Engineer: The target is bacterial thioredoxin: MKTTDSLEHFNQLVAQSQGLLAYFSHERCNVCKTLKPKLSEEFQKQFPLMEQVYVDVEKIPDLAAQYSVFTVPVILIFFEGRETFRKARNVGVDELLNLVNRPYQLLFD

The starting design is a 90-residue minibinder: PSQAAIRALQMINLPKAMPQVDEILDDVKRKQGKVTEQSVKDFFAEQEANIKRMFRVLAKKDLGIKEPEEVVDEFIELVRKEVKKRYILN

How does it sit?

Analyst: Two binder helices meet the target's loop from Ser68 to Val72, surrounding its Phe70. Helix 1 also reaches target Lys87 to Asn90, while helix 2 covers target Ala64 and Ala65 and forms salt bridges with Glu58 and Arg89. All structures and binding effects here are computed predictions, not measurements.

Engineer: Binder Gln20 hydrogen-bonds to the target backbone at Ser68, Phe70 and Thr71, and binder Glu46 pairs with Arg89. Is Gln20→Trp + Glu46→Met deleterious?

Analyst: Yes, severely, in the prediction, leaving no reliable placement. Tryptophan probably cannot reproduce glutamine's hydrogen bonds, but this mutant alone cannot separate the substitutions.

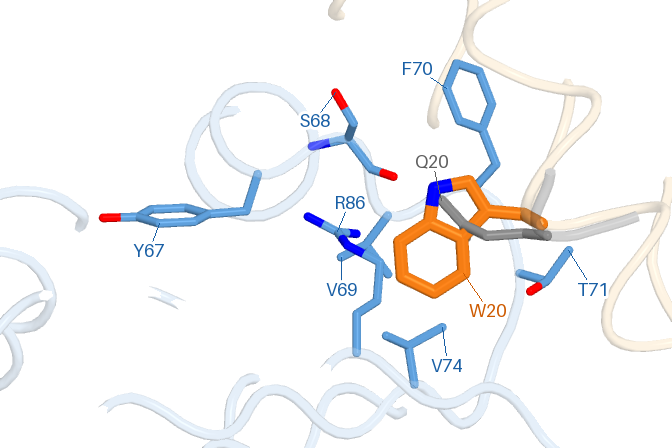
Gln20→Trp overlaid on the earlier pose near Ser68, Phe70 and Thr71, with the old side chain gray, the new orange and target residues blue. Each close-up shows one of several predicted models, with close polar atoms joined by dashes; only those that persist from model to model count as bonds in the text.

Engineer: Suppose Ala49→Arg were introduced, where helix 2 has no steady target contact. What would happen?

Analyst: Predicted binding weakens, and the pose becomes uncertain. Repulsion from the target's nearby Arg28 is one possibility.

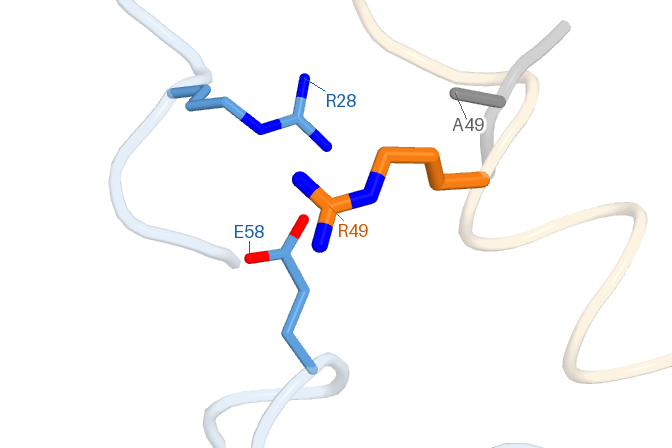
Ala49→Arg with target Arg28 and Glu58.

Engineer: Binder Gln47 rests against Thr71 and hydrogen-bonds to Val72's backbone. Should I expect Gln47→Ser to leave binding intact?

Analyst: Expect a change for the worse, with no dependable pose. Serine is probably too short to reach that backbone.

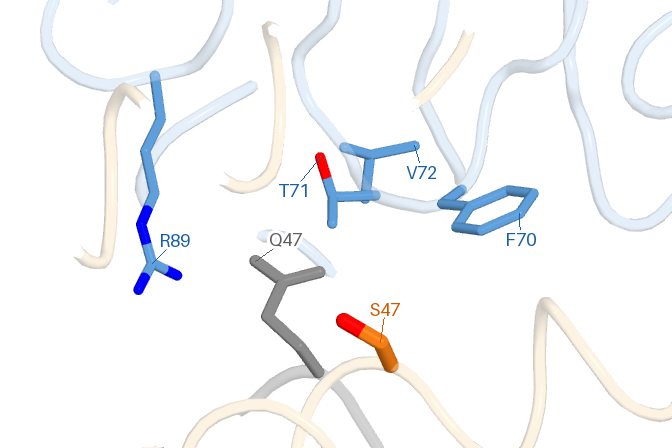
Gln47→Ser with target Thr71 and Val72.

Engineer: Would Gln47→Ile, at the same spot, tighten or loosen the grip?

Analyst: Loosen it greatly in the model, again without a settled pose. Isoleucine's side chain cannot hydrogen-bond, so both mutants suggest this site needs reach and polarity together.

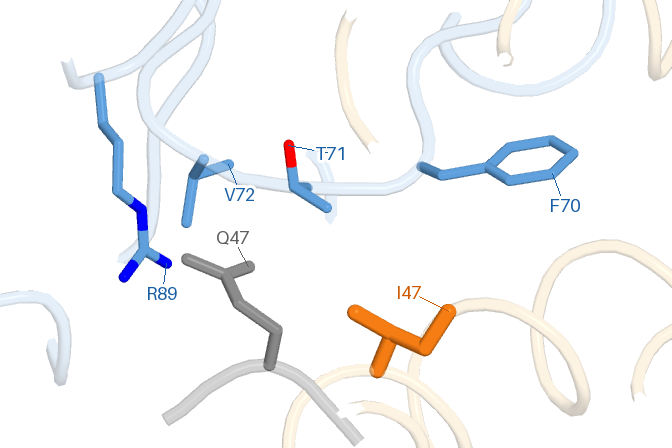
Gln47→Ile with target Thr71 and Val72.

Engineer: Is Glu46→Pro, replacing the binder's partner for Arg89, deleterious?

Analyst: Yes, it is predicted to be, and the docking becomes unclear. Proline lacks a backbone amide hydrogen and may distort this part of helix 2.

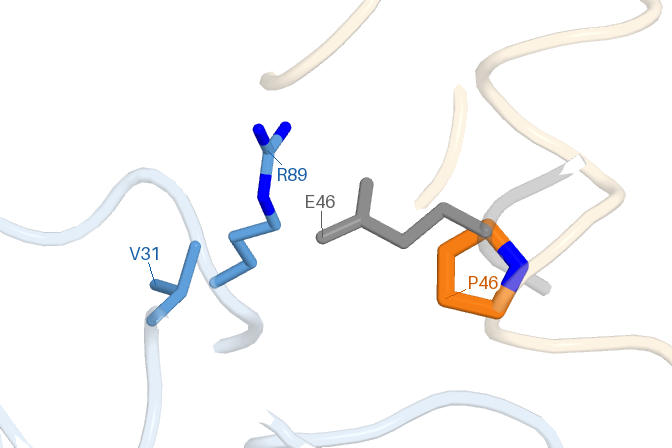
Glu46→Pro overlaid on the earlier pose near target Val31 and Arg89.

Engineer: Binder Ala17 touches Phe70, while Lys61 has no lasting target contact. What would Ala17→Trp + Lys61→His do?

Analyst: Binding is expected to weaken, with no trustworthy arrangement. Tryptophan may crowd Phe70, though histidine could share the blame.

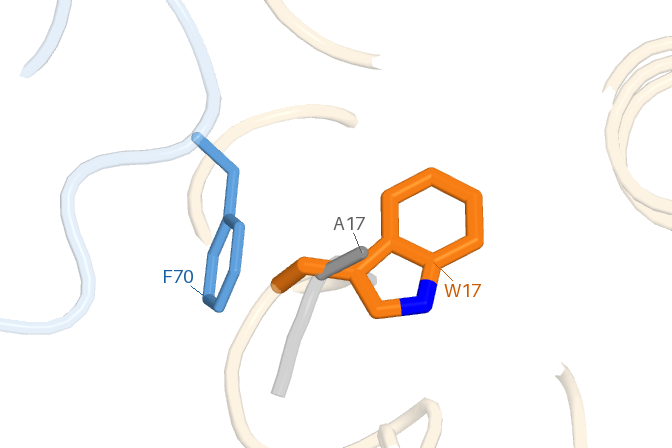
Ala17→Trp with target Phe70.

Engineer: Binder Met54 lies against Ala64, Ala65, Val69 and Phe70. Does Met54→Lys leave binding intact?

Analyst: No, predicted binding falls sharply and the placement is doubtful. Burying a charge against that nonpolar patch is probably costly.

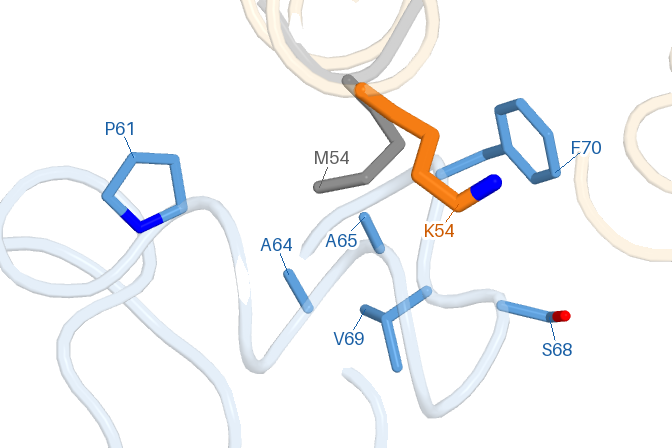
Met54→Lys with target Ala64, Ala65, Val69 and Phe70.

Engineer: Binder Asp27 touches Asn90. Would Asp27→Glu tighten or loosen the grip?

Analyst: Neither, by the prediction. The longer acid meets Arg89 and Val91 instead, apparently an even trade. The starting sequence remains the working design.

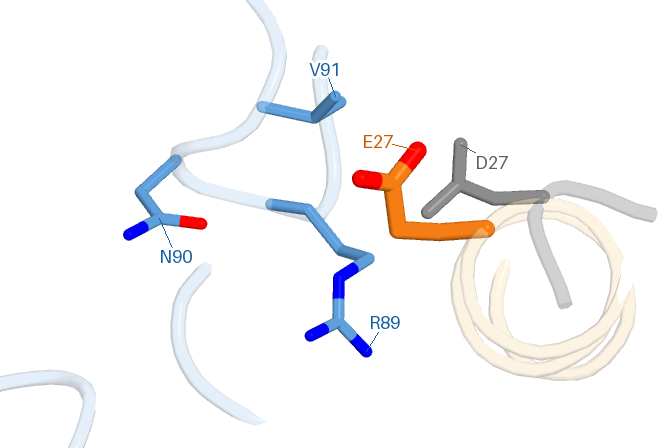
Asp27→Glu with target Arg89, Asn90 and Val91.

Engineer: Binder Phe55 only grazes Phe70. Is Phe55→His deleterious?

Analyst: Yes, strongly so in the model, which finds no convincing pose. So faint a contact hardly explains that; perhaps phenylalanine supports the binder's own core.

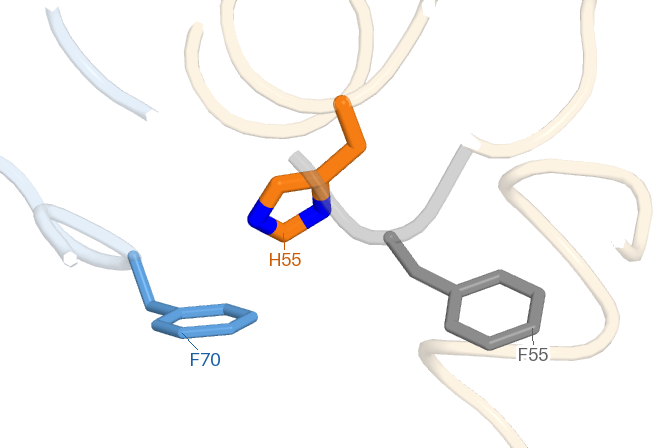
Phe55→His overlaid on the earlier pose beside target Phe70.

Engineer: Binder Asn50 hydrogen-bonds to His26, and Met54 covers the nonpolar patch. Suppose we introduce Asn50→Phe + Met54→Phe?

Analyst: Predicted binding drops steeply, and no clear pose emerges. The lost hydrogen bond or crowding by either ring could be responsible.

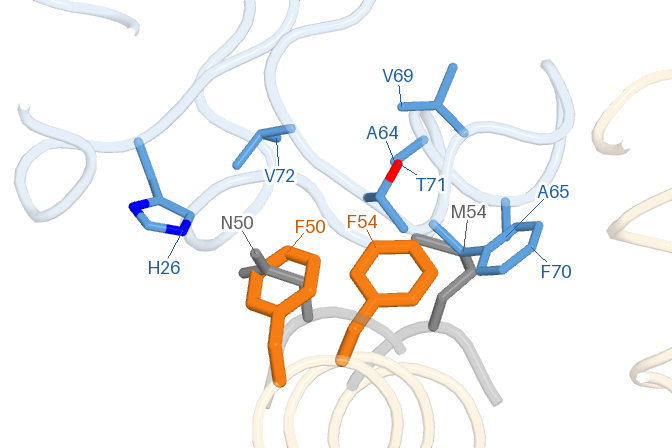
Asn50→Phe + Met54→Phe with target His26, Ala65, Val69 and Phe70.

Engineer: Should Glu46→Met alone, giving up that salt bridge to Arg89, change binding?

Analyst: Yes, greatly for the better in the prediction, and this becomes the working design. Met46 contacts target Cys29, while binder Glu23 takes over pairing with Arg89 and Gln20 gains contact with Ala88. Methionine plausibly adds nonpolar contact while suiting the helix better than proline. This also implicates Trp20 in the first mutant's loss.

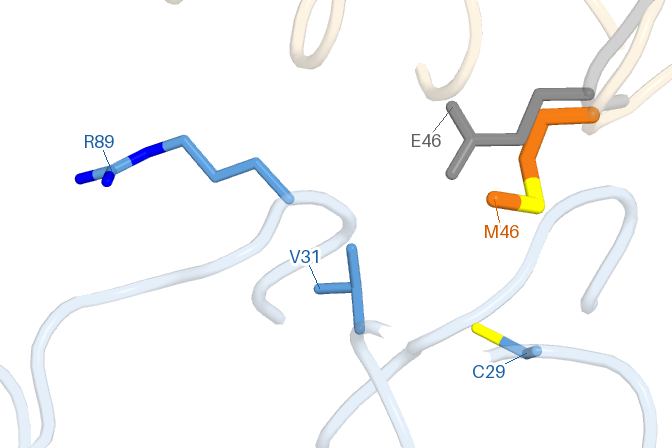
Glu46→Met with target Cys29, Val31 and Arg89.

Engineer: Neither Ala45 in helix 2 nor the binder's Glu70 in helix 3 steadily touches the target. Would Ala45→Glu + Glu70→Ala tighten or loosen the grip?

Analyst: Tighten it, the model predicts, so both carry forward. Neither new residue makes steady contact, but binder Ile12 now meets Phe70, and Asn50 trades His26 for the backbone of Val69 and Phe70. The effect seems indirect, and neither substitution can be credited alone.

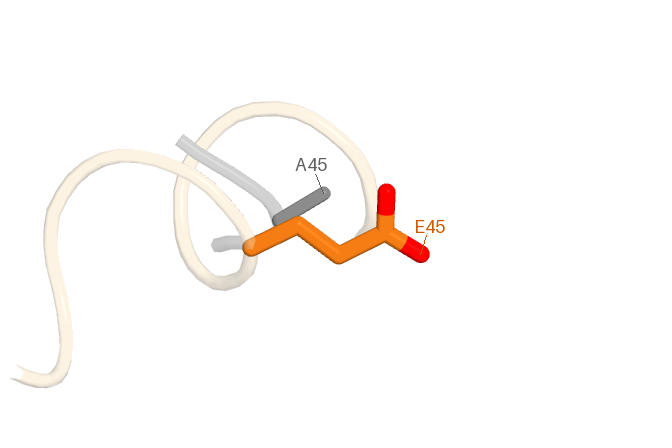
Ala45→Glu, with no target residue close enough to draw.

Engineer: Binder Gln20 still bonds to the loop's backbone, and Glu23 to Arg89 and Ala88's backbone. Is Gln20→Glu + Glu23→Lys deleterious?

Analyst: Yes, heavily, in the prediction, with the pose unresolved. Glutamate lacks glutamine's hydrogen-bond donor, and lysine would face a positive Arg89; either could suffice.

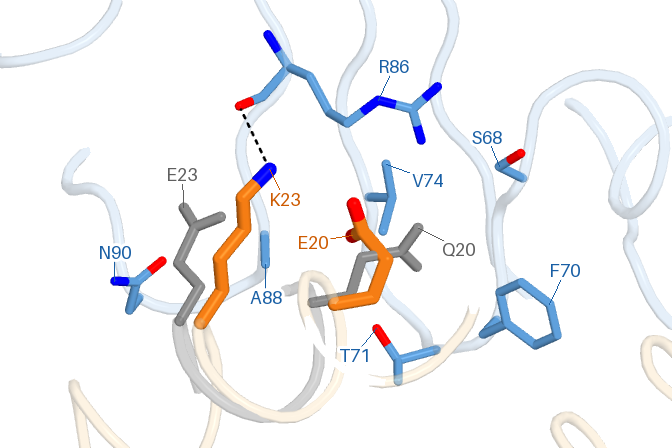
Gln20→Glu + Glu23→Lys with target Ser68, Phe70, Thr71 and Ala88.

Engineer: What would Ile12→Met do, now that binder Ile12 touches Phe70?

Analyst: Weaken predicted binding. Methionine still reaches Phe70, but binder Lys16 loses its contact there. The more flexible side chain may support that corner less well.

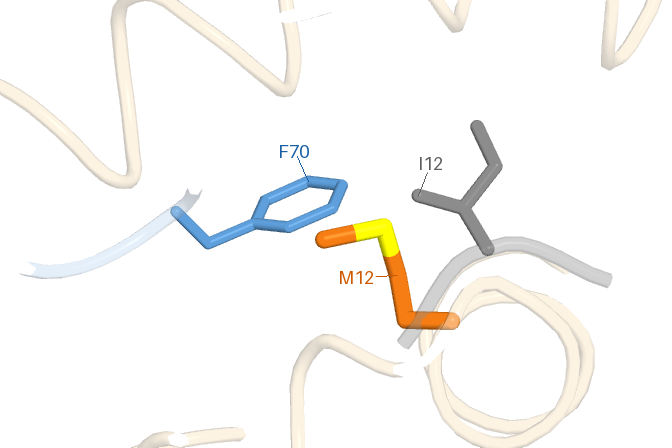
Ile12→Met with target Phe70.

Engineer: Binder Asp27 now touches Arg89, and Leu58 touches Ala65 and Phe70. Does Asp27→His + Leu58→Phe leave binding intact?

Analyst: No, it is predicted to be much worse. His27 keeps Arg89 and Phe58 keeps Phe70, but the latter loses Ala65, and Asn50's bond to Val69 disappears. Extra bulk may shift helix 2, though removing the acid near Arg89 could also matter.

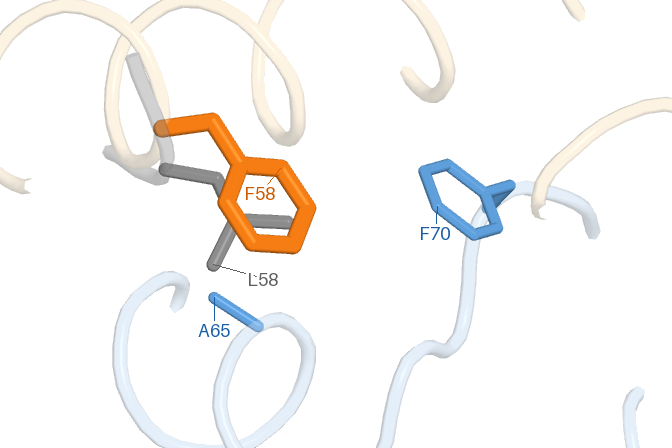
Leu58→Phe with target Ala65 and Phe70.

Engineer: Binder Phe43 sits against Thr71, and Lys61 brushes Gln66. Would Phe43→Trp + Lys61→Arg tighten or loosen the grip?

Analyst: Loosen it considerably in the model, leaving no credible pose. The larger ring may not fit beside Thr71, but arginine's part is unknown.

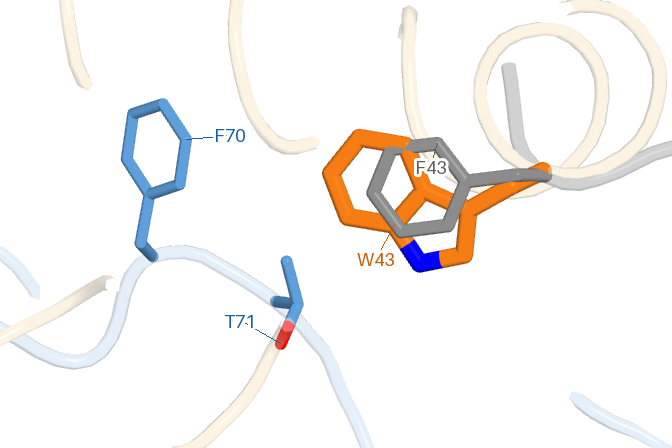
Phe43→Trp with target Phe70 and Thr71.

Engineer: Is Glu23→Asp + Phe43→Tyr deleterious, with the binder's Glu23 spanning Lys87 to Arg89 and its Phe43 against Thr71?

Analyst: Yes, the predicted loss is large and the placement uncertain. Aspartate may fall short of its partners, or tyrosine's hydroxyl may be poorly accommodated.

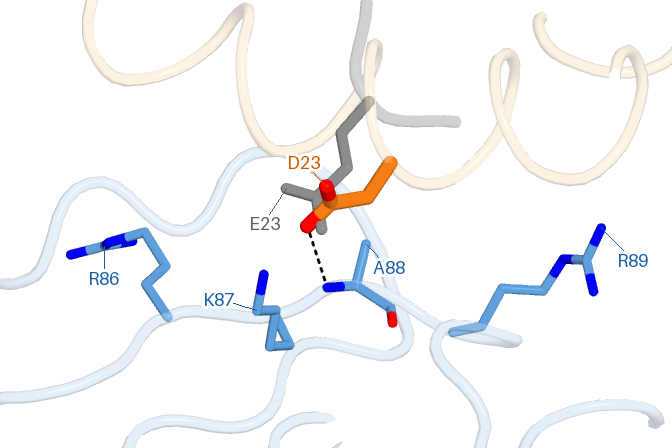
Glu23→Asp with target Lys87, Ala88 and Arg89.

Engineer: Binder Met54 now touches Pro61 as well as Ala64, Ala65, Val69 and Phe70. Suppose Met54→Pro were introduced?

Analyst: Predicted binding improves, making this the working design. Pro54 touches just Ala65 and Phe70. Binder Asn13 meets Phe70 as Ile12 and Lys16 leave it, Lys16 moves to Ser68, and Asn50 regains His26 while losing Val69. Proline often disrupts helices, but here a compact, uncharged ring may seat better than lysine or phenylalanine could.

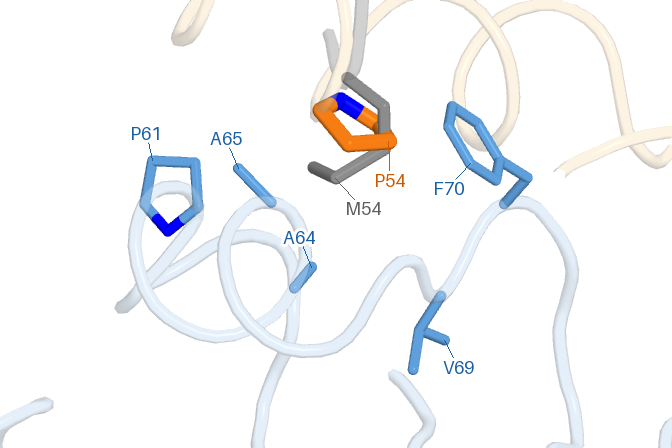
Met54→Pro with target Ala65, Val69 and Phe70.

Engineer: Which design is best overall?

Analyst: That one, carrying Ala45→Glu + Glu46→Met + Met54→Pro + Glu70→Ala. Its interface is confidently modelled, and its predicted binding far exceeds the start's: PSQAAIRALQMINLPKAMPQVDEILDDVKRKQGKVTEQSVKDFFEMQEANIKRPFRVLAKKDLGIKEPEAVVDEFIELVRKEVKKRYILN

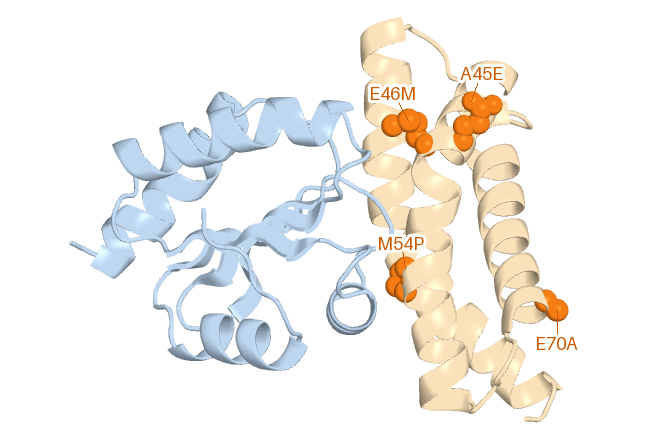
The final complex, target pale blue and binder pale orange, with side chains that differ from the start as orange spheres.

Engineer: What does this target want from a binder?

Analyst: The predictions favor surrounding target Phe70 with modestly sized side chains, such as the binder's Ala17, Ile51 and Pro54, with Val57 and Leu58 covering target Ala65. They favor glutamines at binder positions 20 and 47 to hydrogen-bond with the loop's backbone, Asn50 toward His26, Arg53 toward Glu58, and Glu23 along Lys87 and Ala88.

Position 46 does best with methionine, although its Cys29 contact and the Glu23 salt bridge are not evident in the final model. Phenylalanine is worth keeping at binder positions 43 and 55.

The predictions argue against lysine at 54, arginine at 49, proline at 46 and shortening Gln47. Larger aromatic rings around the loop also look unfavorable, though that evidence comes only from paired substitutions.